# Side-chain swaps in a nanobody against a RusA family endodeoxyribonuclease

Target sequence: MWPELPIEFNVVGTPVSAQSKNTRAKAEWQEKVLAAAQSEVGYERWALMEERLSVSMYYFPQDPMPGDVDNIVKLTLDALAPNIYTEDHLIDRILVQRFNPEVSFSFADPSDTLVEAMTIGSPVLYVCIDEAPLRDLAQ

Starting nanobody sequence: EVQLVESGGGLVQPGRSLTLSCAASGSISDTDIMGWYRQAPGKQRELVAAIKGDETKYADSVKGRFTISRDNAKNSIYLQMNSLRPEDTALYYCARIEFGEPNGRYWGQGTQVTVSS

Computed backbone of the complex, before any changes:
């Protein structure tokens, strides 16, 4: 019936900003995002319709990313509606972080999907859709 | 372009029943999600009921009172609303989600249901 949360997937490529004038690049990015998500959840299942959602994005660029990190967000989220979740207002929390190539980092207890993102090689965007947290917030 | 036309709204007294209808242009696929949403003044639009193939889903506030059904021959869905309450007062929208389509969600214009003594 429903895909279980969390839903995790990796999108190989460079995210495109909603502000880009390159309409073909925007469409191609959204197609990649949707295809990766649908490959994970399957085509026979329901979209998320009622859940309060948190979406986390970790971006691993090939070269130091120009511009603002939030440029990743809008077009990527738009691609997931309505097939993965029916409406954007279901999302209560967005986390986005880029890891430019020169930055050292480590994850505590990374999922298999996140490990795969770091193994695939850049550029890659890791996406996790989960229930929005109401307690034990990381701050 | 997909079109959805709702009908059956009106003014009713509490405890009464009403049936909403939604006619869709073109065939409804078993992989599509068809549904009813409602929006009261000053509130977010909320899911009331949805149907995909033979599976149905209901908001907790309407379980046991409302029933969604589908008639593929007429390309229509219905919402049977029993035991209506004043808090059911809202603009009711039909929605269709075509699975696999990037912008595959469609809304009707809405039909008003008002429950008042």
């Amino acid at each position: 019936m429903w895909p279980e949360l969390p839903i995790e997937f990796n999108v190989v490529g460079t995210p495109v900003s909603a502000q880009s004038k390159n309409t073909r690049a925007k469409a191609e990015w959204q197609e990649k995002v949707l295809a990766a998500a649908q490959s994970e959840v399957g085509y026979e299942r329901w979209a998320l319709m009622e859940e309060r959602l948190s979406v986390s994005m970790y971006y691993f660029p090939q070269d130091p990313m120009p511009g603002d990190v939030d440029n990743i967000v809008k077009l990527t989220l738009d691609a997931l509606a309505p097939n993965i979740y029916t409406e954007d207002h279901l999302i209560d929390r967005i986390l986005v972080q880029r890891f430019n190539p020169e930055v050292s980092f480590s994850f505590a207890d990374p999922s298999d999907t996140l490990v795969e993102a770091m193994t695939i090689g850049s550029p890659v965007l890791y996406v996790c859709i989960d229930e929005a947290p109401l307690r034990d917030l990381a701050q | 372009e997909v079109q959805l036309v709702e009908s059956g709204g009106g003014l009713v007294q509490p405890g009464r029943s009403l049936t909403l209808s939604c006619a869709a242009s073109g065939s409804i696929s078993d992989t599509d999600i068809m549904g009813w949403y409602r929006q009261a003044p000053g509130k977010q639009r909320e899911l009331v009921a949805a149907i995909k193939g033979d599976e149905t889903k209901y908001a907790d506030s309407v379980k046991g009172r409302f029933t969604i059904s589908r008639d593929n021959a007429k390309n229509s869905i219905y919402l049977q609303m029993n035991s209506l309450r004043p808090e059911d007062t809202a603009l009711y929208y039909c929605a269709r989600i075509e699975f696999g389509e990037p912008n595959g969600r469609y809304w009707g214009q809405g039909t008003q249901v008002t429950v008042s003594s």

The target was a RusA family crossover junction endodeoxyribonuclease from Alphaproteobacteria, or possibly one domain of it, and the binder was a 117-residue nanobody (VHH). Residues are numbered sequentially along each chain, not by an antibody scheme. Every structure, and every gain, loss or tie in binding, was computed rather than measured.

The site consisted mostly of loops. In the starting model, target Trp46, Ala47, Met49 and Glu50 formed one patch, covered by the binder's Ile33 in CDR1, framework Leu47 and several CDR2 residues. A second patch, comprising target Pro82, Asn83, Thr86 and Glu87, met CDR3, which also reached target Tyr43 and the helical residue Leu34.

Each round applied one or two swaps to the best design so far, called the parent.

## 1. R105S

Versus the parent, R105S was predicted to bind about equally well. In CDR3, Arg105 had rested against target Pro82, formed a salt bridge with Glu87 and hydrogen-bonded to the Thr86 backbone. Serine kept only the Pro82 contact. The arginine's polar bonds therefore seemed to bring little net benefit, as is common where water competes for the same groups. The swap was not kept.

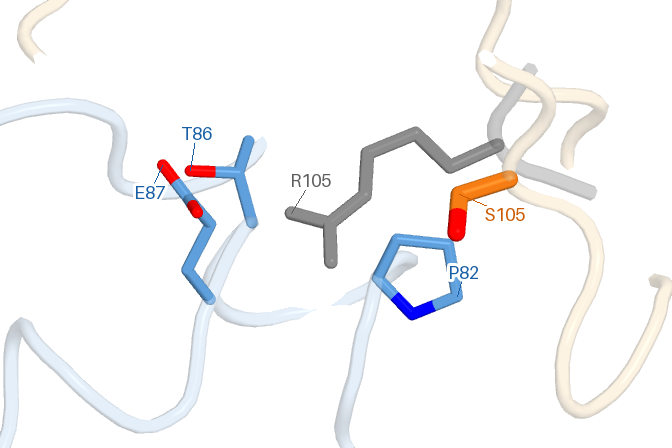
R105S is shown with the old side chain in gray, the new one in orange, and target Pro82, Thr86 and Glu87 in blue. In every panel, a dashed line is a polar contact in that particular model; the description keeps to bonds found in a majority of the models.

## 2. K52F

In terms of predicted binding, K52F made the nanobody inferior to the parent. Lys52 in CDR2 had lain against target Trp46 and donated a hydrogen bond to the backbone of target Arg45. A phenyl ring cannot donate that bond, but the variant could not be placed reliably, so its contacts were unknown. Lysine stayed.

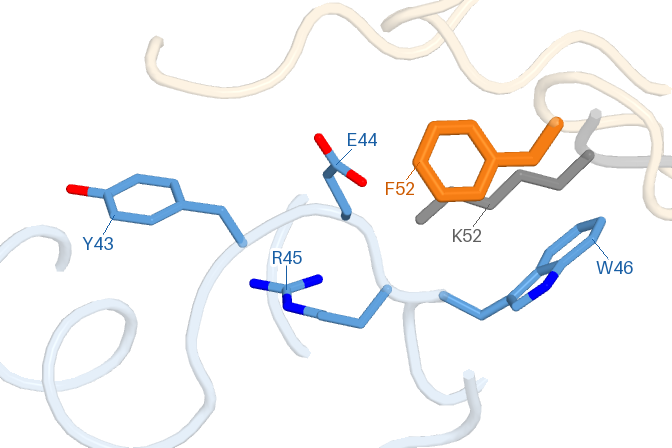
K52F is shown beside target Tyr43, Glu44, Arg45 and Trp46.

## 3. K52Q

The K52Q variant was computed to bind the target worse. It too gave no dependable model of the complex. Since glutamine can donate hydrogen bonds, polarity alone appeared insufficient, and lysine's reach or positive charge may have mattered beside this target loop. The parent was unchanged.

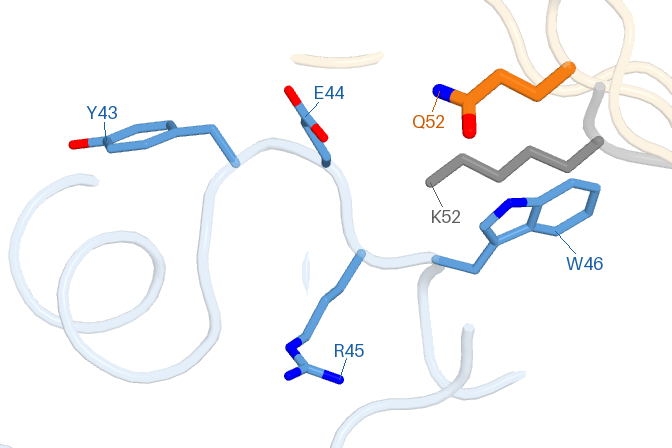
K52Q is shown against the target stretch from Tyr43 to Trp46.

## 4. I97W

Once I97W was introduced, the nanobody became a weaker binder in the prediction. Ile97 in CDR3 had nestled against target Pro82 and Thr86. The much larger indole may not have fitted there, although the variant's placement was too uncertain to show this. Isoleucine was retained.

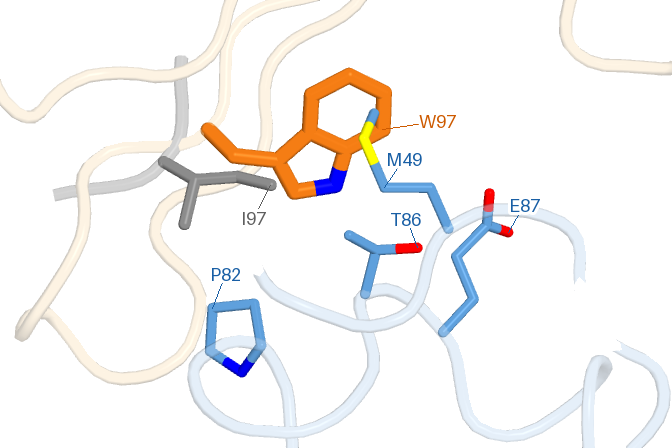
I97W is shown with target Met49, Pro82, Thr86 and Glu87.

## 5. R105M

For R105M, the computed consequence was that binding improved. Methionine gave up arginine's salt bridge to target Glu87 and its hydrogen bond to Thr86, and lay against both Pro82 and Thr86. Serine had shed the same bonds without a gain, which suggested that the benefit came from fuller nonpolar coverage of this patch. The variant became the parent.

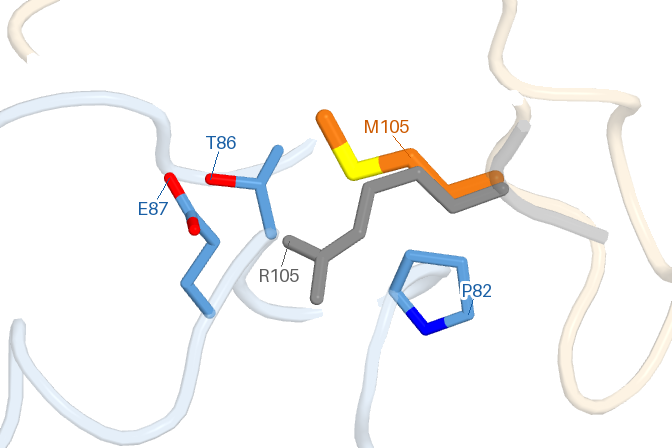
R105M is shown with target Pro82, Thr86 and Glu87.

## 6. K57M+F99Y

There was reason to expect that K57M+F99Y made binding neither stronger nor weaker. In CDR2, Met57 preserved lysine's packing with target Trp2, Trp46 and Glu50 but lacked the Glu50 salt bridge. In CDR3, Tyr99 kept phenylalanine's contact with target Tyr43, added a hydrogen bond to its backbone and reached Gln38. The binder's Lys52 lost a hydrogen bond that it made to the target Glu44 backbone in this parent. These changes may have cancelled or each been small, and neither swap was kept.

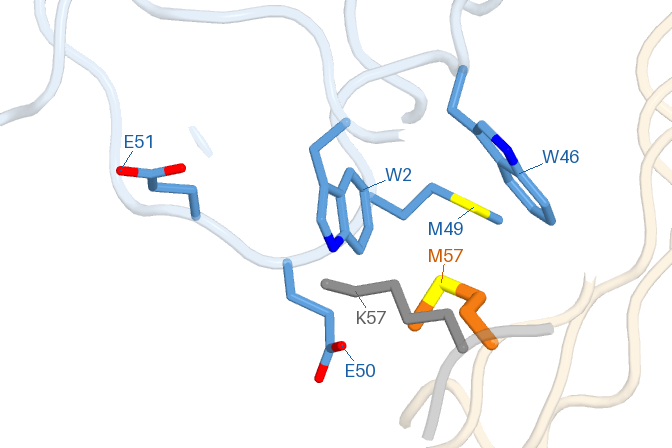
K57M is shown among target Trp2, Trp46, Met49, Glu50 and Glu51.

## 7. I33V+I51V

Compared with the parent, I33V+I51V was predicted to bind worse. Binder Ile33 had touched target Trp46, Ala47 and Met49, and the shorter valine no longer reached Ala47. Position 51 in CDR2 only grazed target Trp46 with either side chain. Meanwhile, binder Phe99 left target Tyr43 for Ala47 and Asn83, and the backbones of binder Gly100 and Glu101 lost their hydrogen bonds to Asn83. Two small truncations thus seemed to disturb CDR3, though neither could be blamed alone. Both were dropped.

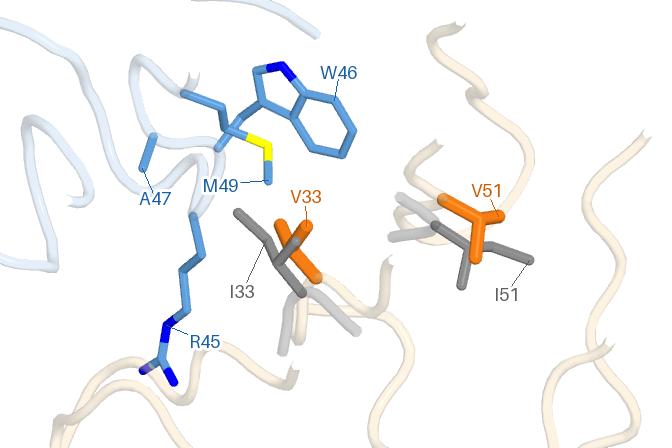
I33V+I51V is shown with target Arg45, Trp46, Ala47 and Met49.

## 8. G100Q+N103M

In modelled binding, G100Q+N103M left the nanobody far inferior to the parent. Within CDR3, Gly100 had bonded through its backbone to target Asn83, while Asn103 had only brushed target Ala81 and Pro82. No trustworthy arrangement emerged for the variant. Glycine allows backbone angles that other residues disfavor, so its loss may have distorted the loop, but Met103 could also have been responsible. The parent stood.

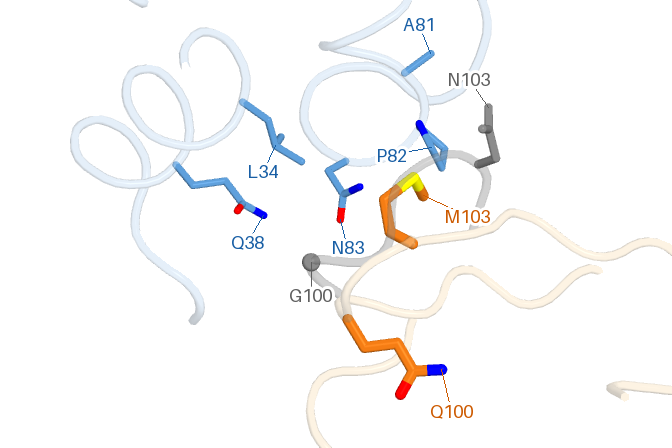
G100Q+N103M is laid onto the parent's pose, near target Leu34, Gln38, Ala81, Pro82 and Asn83.

## 9. T56V

The T56V variant was predicted to bind about as well as the parent. Threonine and valine are similar in shape, and at this CDR2 position each made only marginal contact with target Trp46. Exchanging a hydroxyl for a methyl apparently mattered little at the edge of the interface. Threonine stayed.

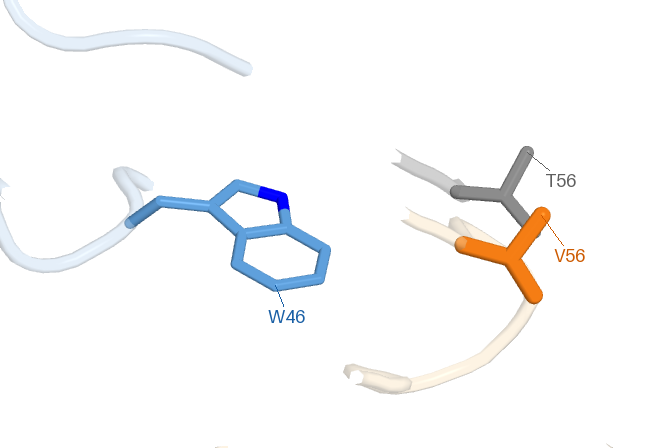
T56V is shown beside target Trp46.

## 10. K57L

With K57L in place, the nanobody was modelled as neither a tighter nor a weaker binder. Leucine still met target Trp2 and Trp46, and traded the Glu50 contact and salt bridge for packing against Met49. Binder Lys52 again lost its bond to the target Glu44 backbone. Together with round 6, this suggested that position 57 served largely as a hydrocarbon surface for the two tryptophans. The swap was not adopted.

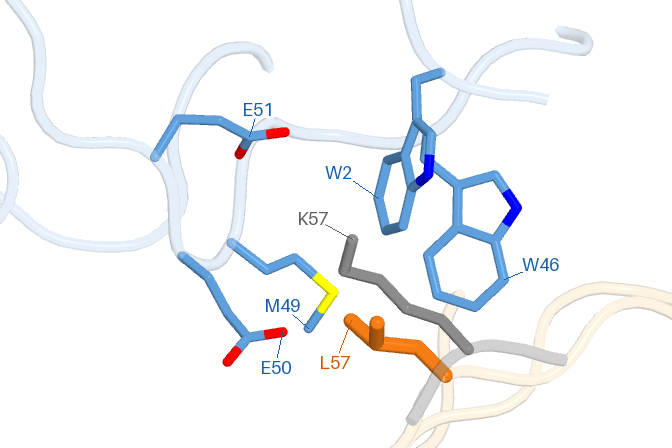
K57L is shown among target Trp2, Trp46, Met49, Glu50 and Glu51.

## 11. E98Y+N103V

The predicted consequence of E98Y+N103V was that binding worsened greatly. Both CDR3 residues had been peripheral, Glu98 near target Asn83 and Asn103 near target Ala81 and Pro82. The variant had no reliable placement, and the contacts did not explain the loss. Replacing Asn103 was common to this round and round 8, but was never tested alone. Both swaps were discarded.

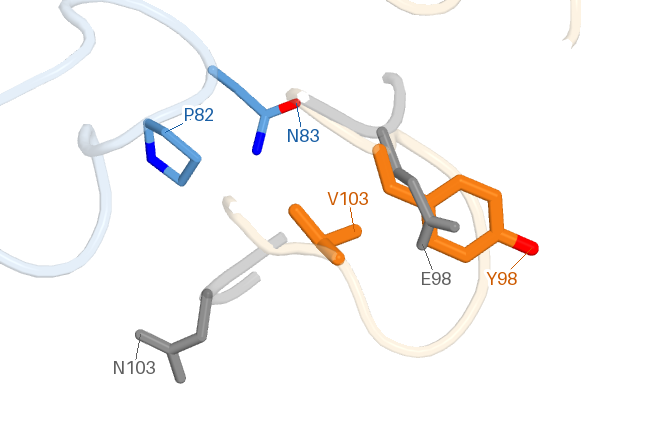
E98Y+N103V is laid onto the parent's pose, beside target Pro82 and Asn83.

## 12. M105F

M105F was expected to make binding neither stronger nor weaker. The ring kept methionine's contact with target Pro82 and touched Glu87 in place of Thr86, while binder Lys52 lost its bond to the target Glu44 backbone. The patch seemed to accept a sizeable nonpolar side chain of either shape. Methionine remained.

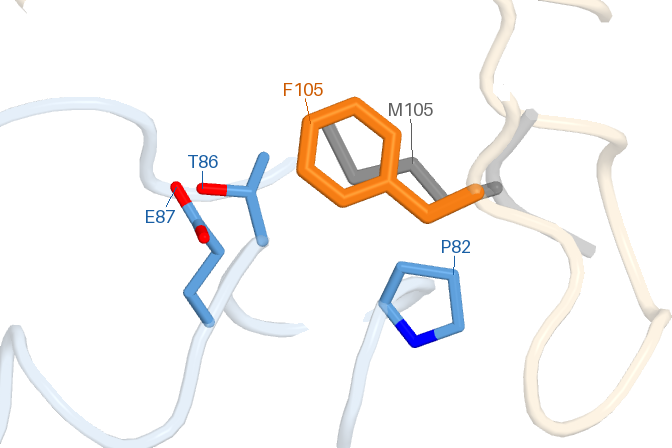
M105F is shown with target Pro82, Thr86 and Glu87.

## 13. F99Q

Versus the parent, F99Q was computed to bind better. Glutamine maintained phenylalanine's packing against target Tyr43 and added a hydrogen bond to the backbone of target Arg45. Binder Lys52, in turn, lost its bonds to the target Glu44 and Arg45 backbones. A slender, flexible amide may have suited this exposed backbone better than a ring, since tyrosine had also added a hydrogen bond in the paired swap of round 6 without an overall gain. The variant became the parent.

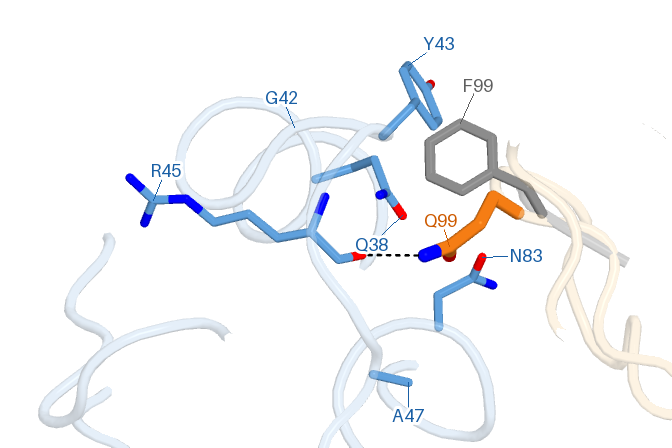
F99Q is shown with target Gln38, Gly42, Tyr43, Arg45, Ala47 and Asn83.

## 14. G104Y

In terms of expected binding, G104Y made the nanobody far inferior to the parent. Like glycine, tyrosine at this CDR3 position scarcely met target Pro82, so its bulk brought little packing. The backbone of binder Glu101 lost its hydrogen bond to target Asn83, although Lys52 regained its bond to target Arg45. The added side chain plausibly altered the shape of the loop. Glycine was kept.

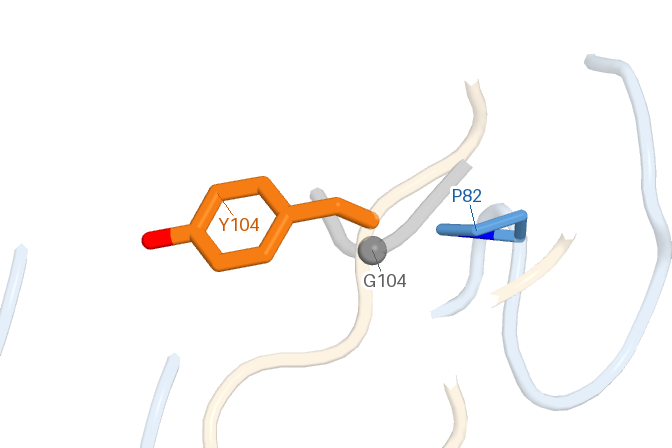
G104Y is shown beside target Pro82.

## 15. T56V

The T56V variant, now built on the parent carrying Gln99, was again predicted to bind about as well. Both side chains merely skimmed target Trp46, which supported the view that the target scarcely distinguished them. The swap was not carried forward.

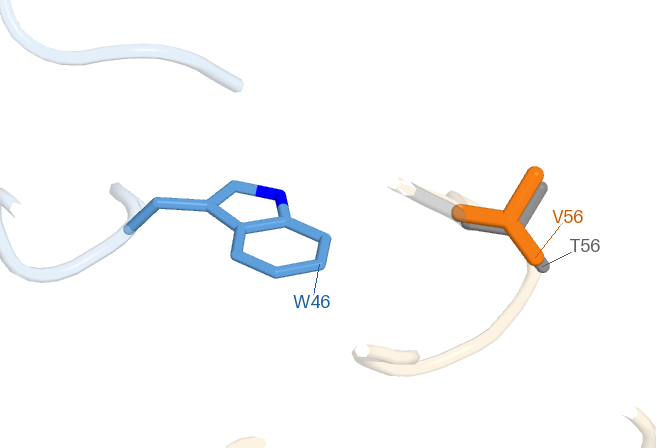
T56V is shown next to target Trp46.

## 16. I33E

Once I33E was introduced, the nanobody became a much weaker binder in the calculation. Glutamate still touched target Trp46 and hydrogen-bonded to the Ala47 backbone, but gave up isoleucine's packing with Ala47 and Met49. Binder Lys57 parted from target Trp46, and binder Ile97 from target Thr86. A new backbone bond between binder Asn103 and target Ala81 did not compensate. A charge in this nonpolar patch was probably costly, and, as with valine, the packing was incomplete. Isoleucine stayed.

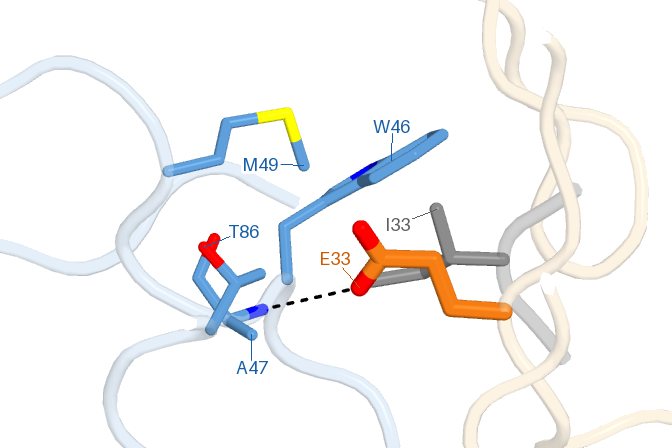
I33E is shown with target Trp46, Ala47, Met49 and Thr86.

## 17. E101K+P102I

For E101K+P102I, the modelled result was that binding improved. In CDR3, Pro102 had touched only target Leu34, whereas isoleucine reached Gln30, Leu34 and Ala79, all in helices. Lys101 kept the backbone hydrogen bond that glutamate had made to target Asn83, and binder Asn103 gained a backbone-to-backbone bond with target Ala81. Broader packing was a plausible cause, but the charge reversal could also have contributed. Both swaps passed into the parent.

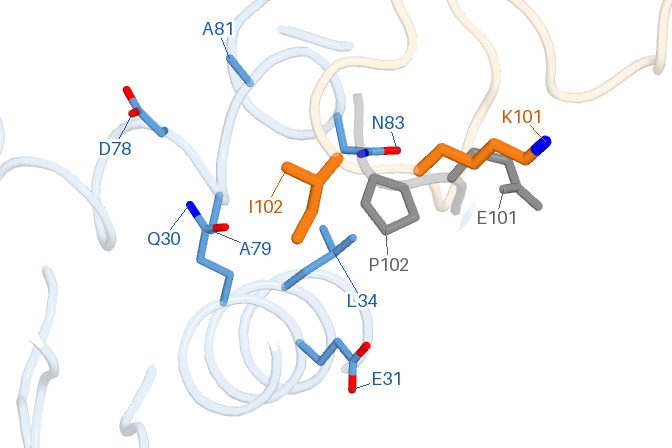
E101K+P102I is shown with target Gln30, Glu31, Leu34, Asp78, Ala79, Ala81 and Asn83.

## 18. G104D

There was reason to expect that G104D made binding weaker. Aspartate, like glycine, hardly engaged target Pro82, and the backbone bond between binder Asn103 and target Ala81 disappeared. Two chemically different replacements had now each cost a nearby backbone bond, suggesting that the loop depended on glycine's small size or flexibility. The swap was rejected.

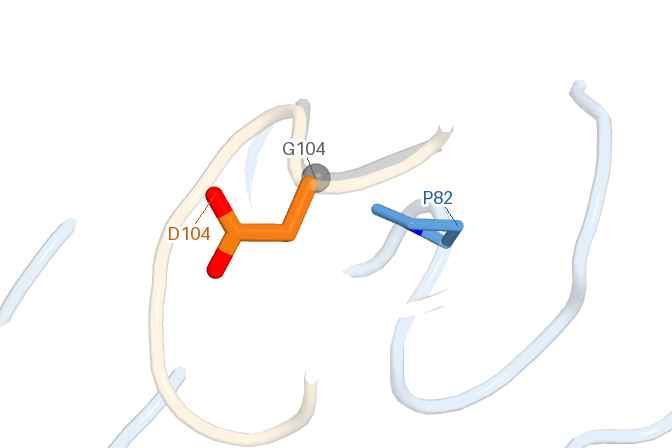
G104D is shown beside target Pro82.

## The resulting design

Best sequence overall: EVQLVESGGGLVQPGRSLTLSCAASGSISDTDIMGWYRQAPGKQRELVAAIKGDETKYADSVKGRFTISRDNAKNSIYLQMNSLRPEDTALYYCARIEQGKINGMYWGQGTQVTVSS

This design, from round 17, carried F99Q+E101K+P102I+R105M, all in CDR3, and was predicted to bind far better than the start. Its interface was modelled with moderate confidence. Binder Gln99 still lay against target Tyr43, but its hydrogen bond from round 13 was absent, so that bond was an uncertain explanation for the gain. Binder Lys52 now bonded to the target Tyr43 backbone, and the nanobody's own framework Arg45 formed a salt bridge with target Glu87.

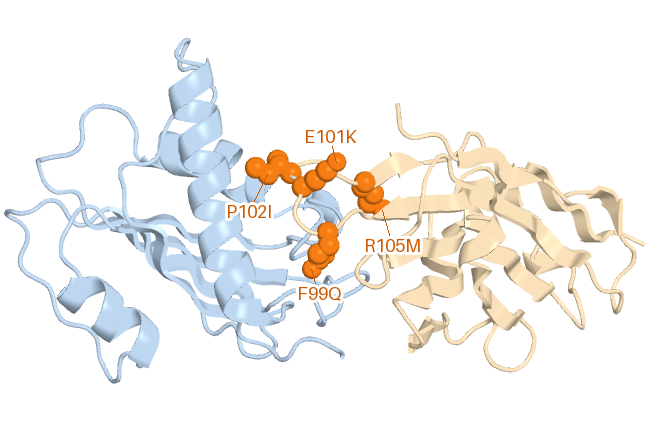
The whole final complex is shown with the target in pale blue, the binder in pale orange and the side chains that differ from the start as orange spheres.

## What this target wants from a binder

Around target Trp46, Ala47 and Met49, the predictions favored nonpolar coverage by binder Ile33, supported by the untested Leu47 and Ala50. Lysine was preferred at binder position 52, while 57 accepted either lysine or an aliphatic chain. Beside target Tyr43, glutamine was favored over phenylalanine at 99.

Around target Pro82, the predictions favored isoleucine over tryptophan at binder position 97 and a sizeable nonpolar residue, methionine or phenylalanine, at 105. They also favored Lys101 and Ile102 as a pair, with the isoleucine against the target's helices and the CDR3 backbone hydrogen-bonded to target Ala81 and Asn83.

The predictions argued against an acidic residue at binder position 33, against replacing Gly104, and against the paired swaps tried at 33 and 51, 100 and 103, and 98 and 103. Overall, close packing and the shape of CDR3 appeared to matter more than the salt bridges at positions 57 and 105.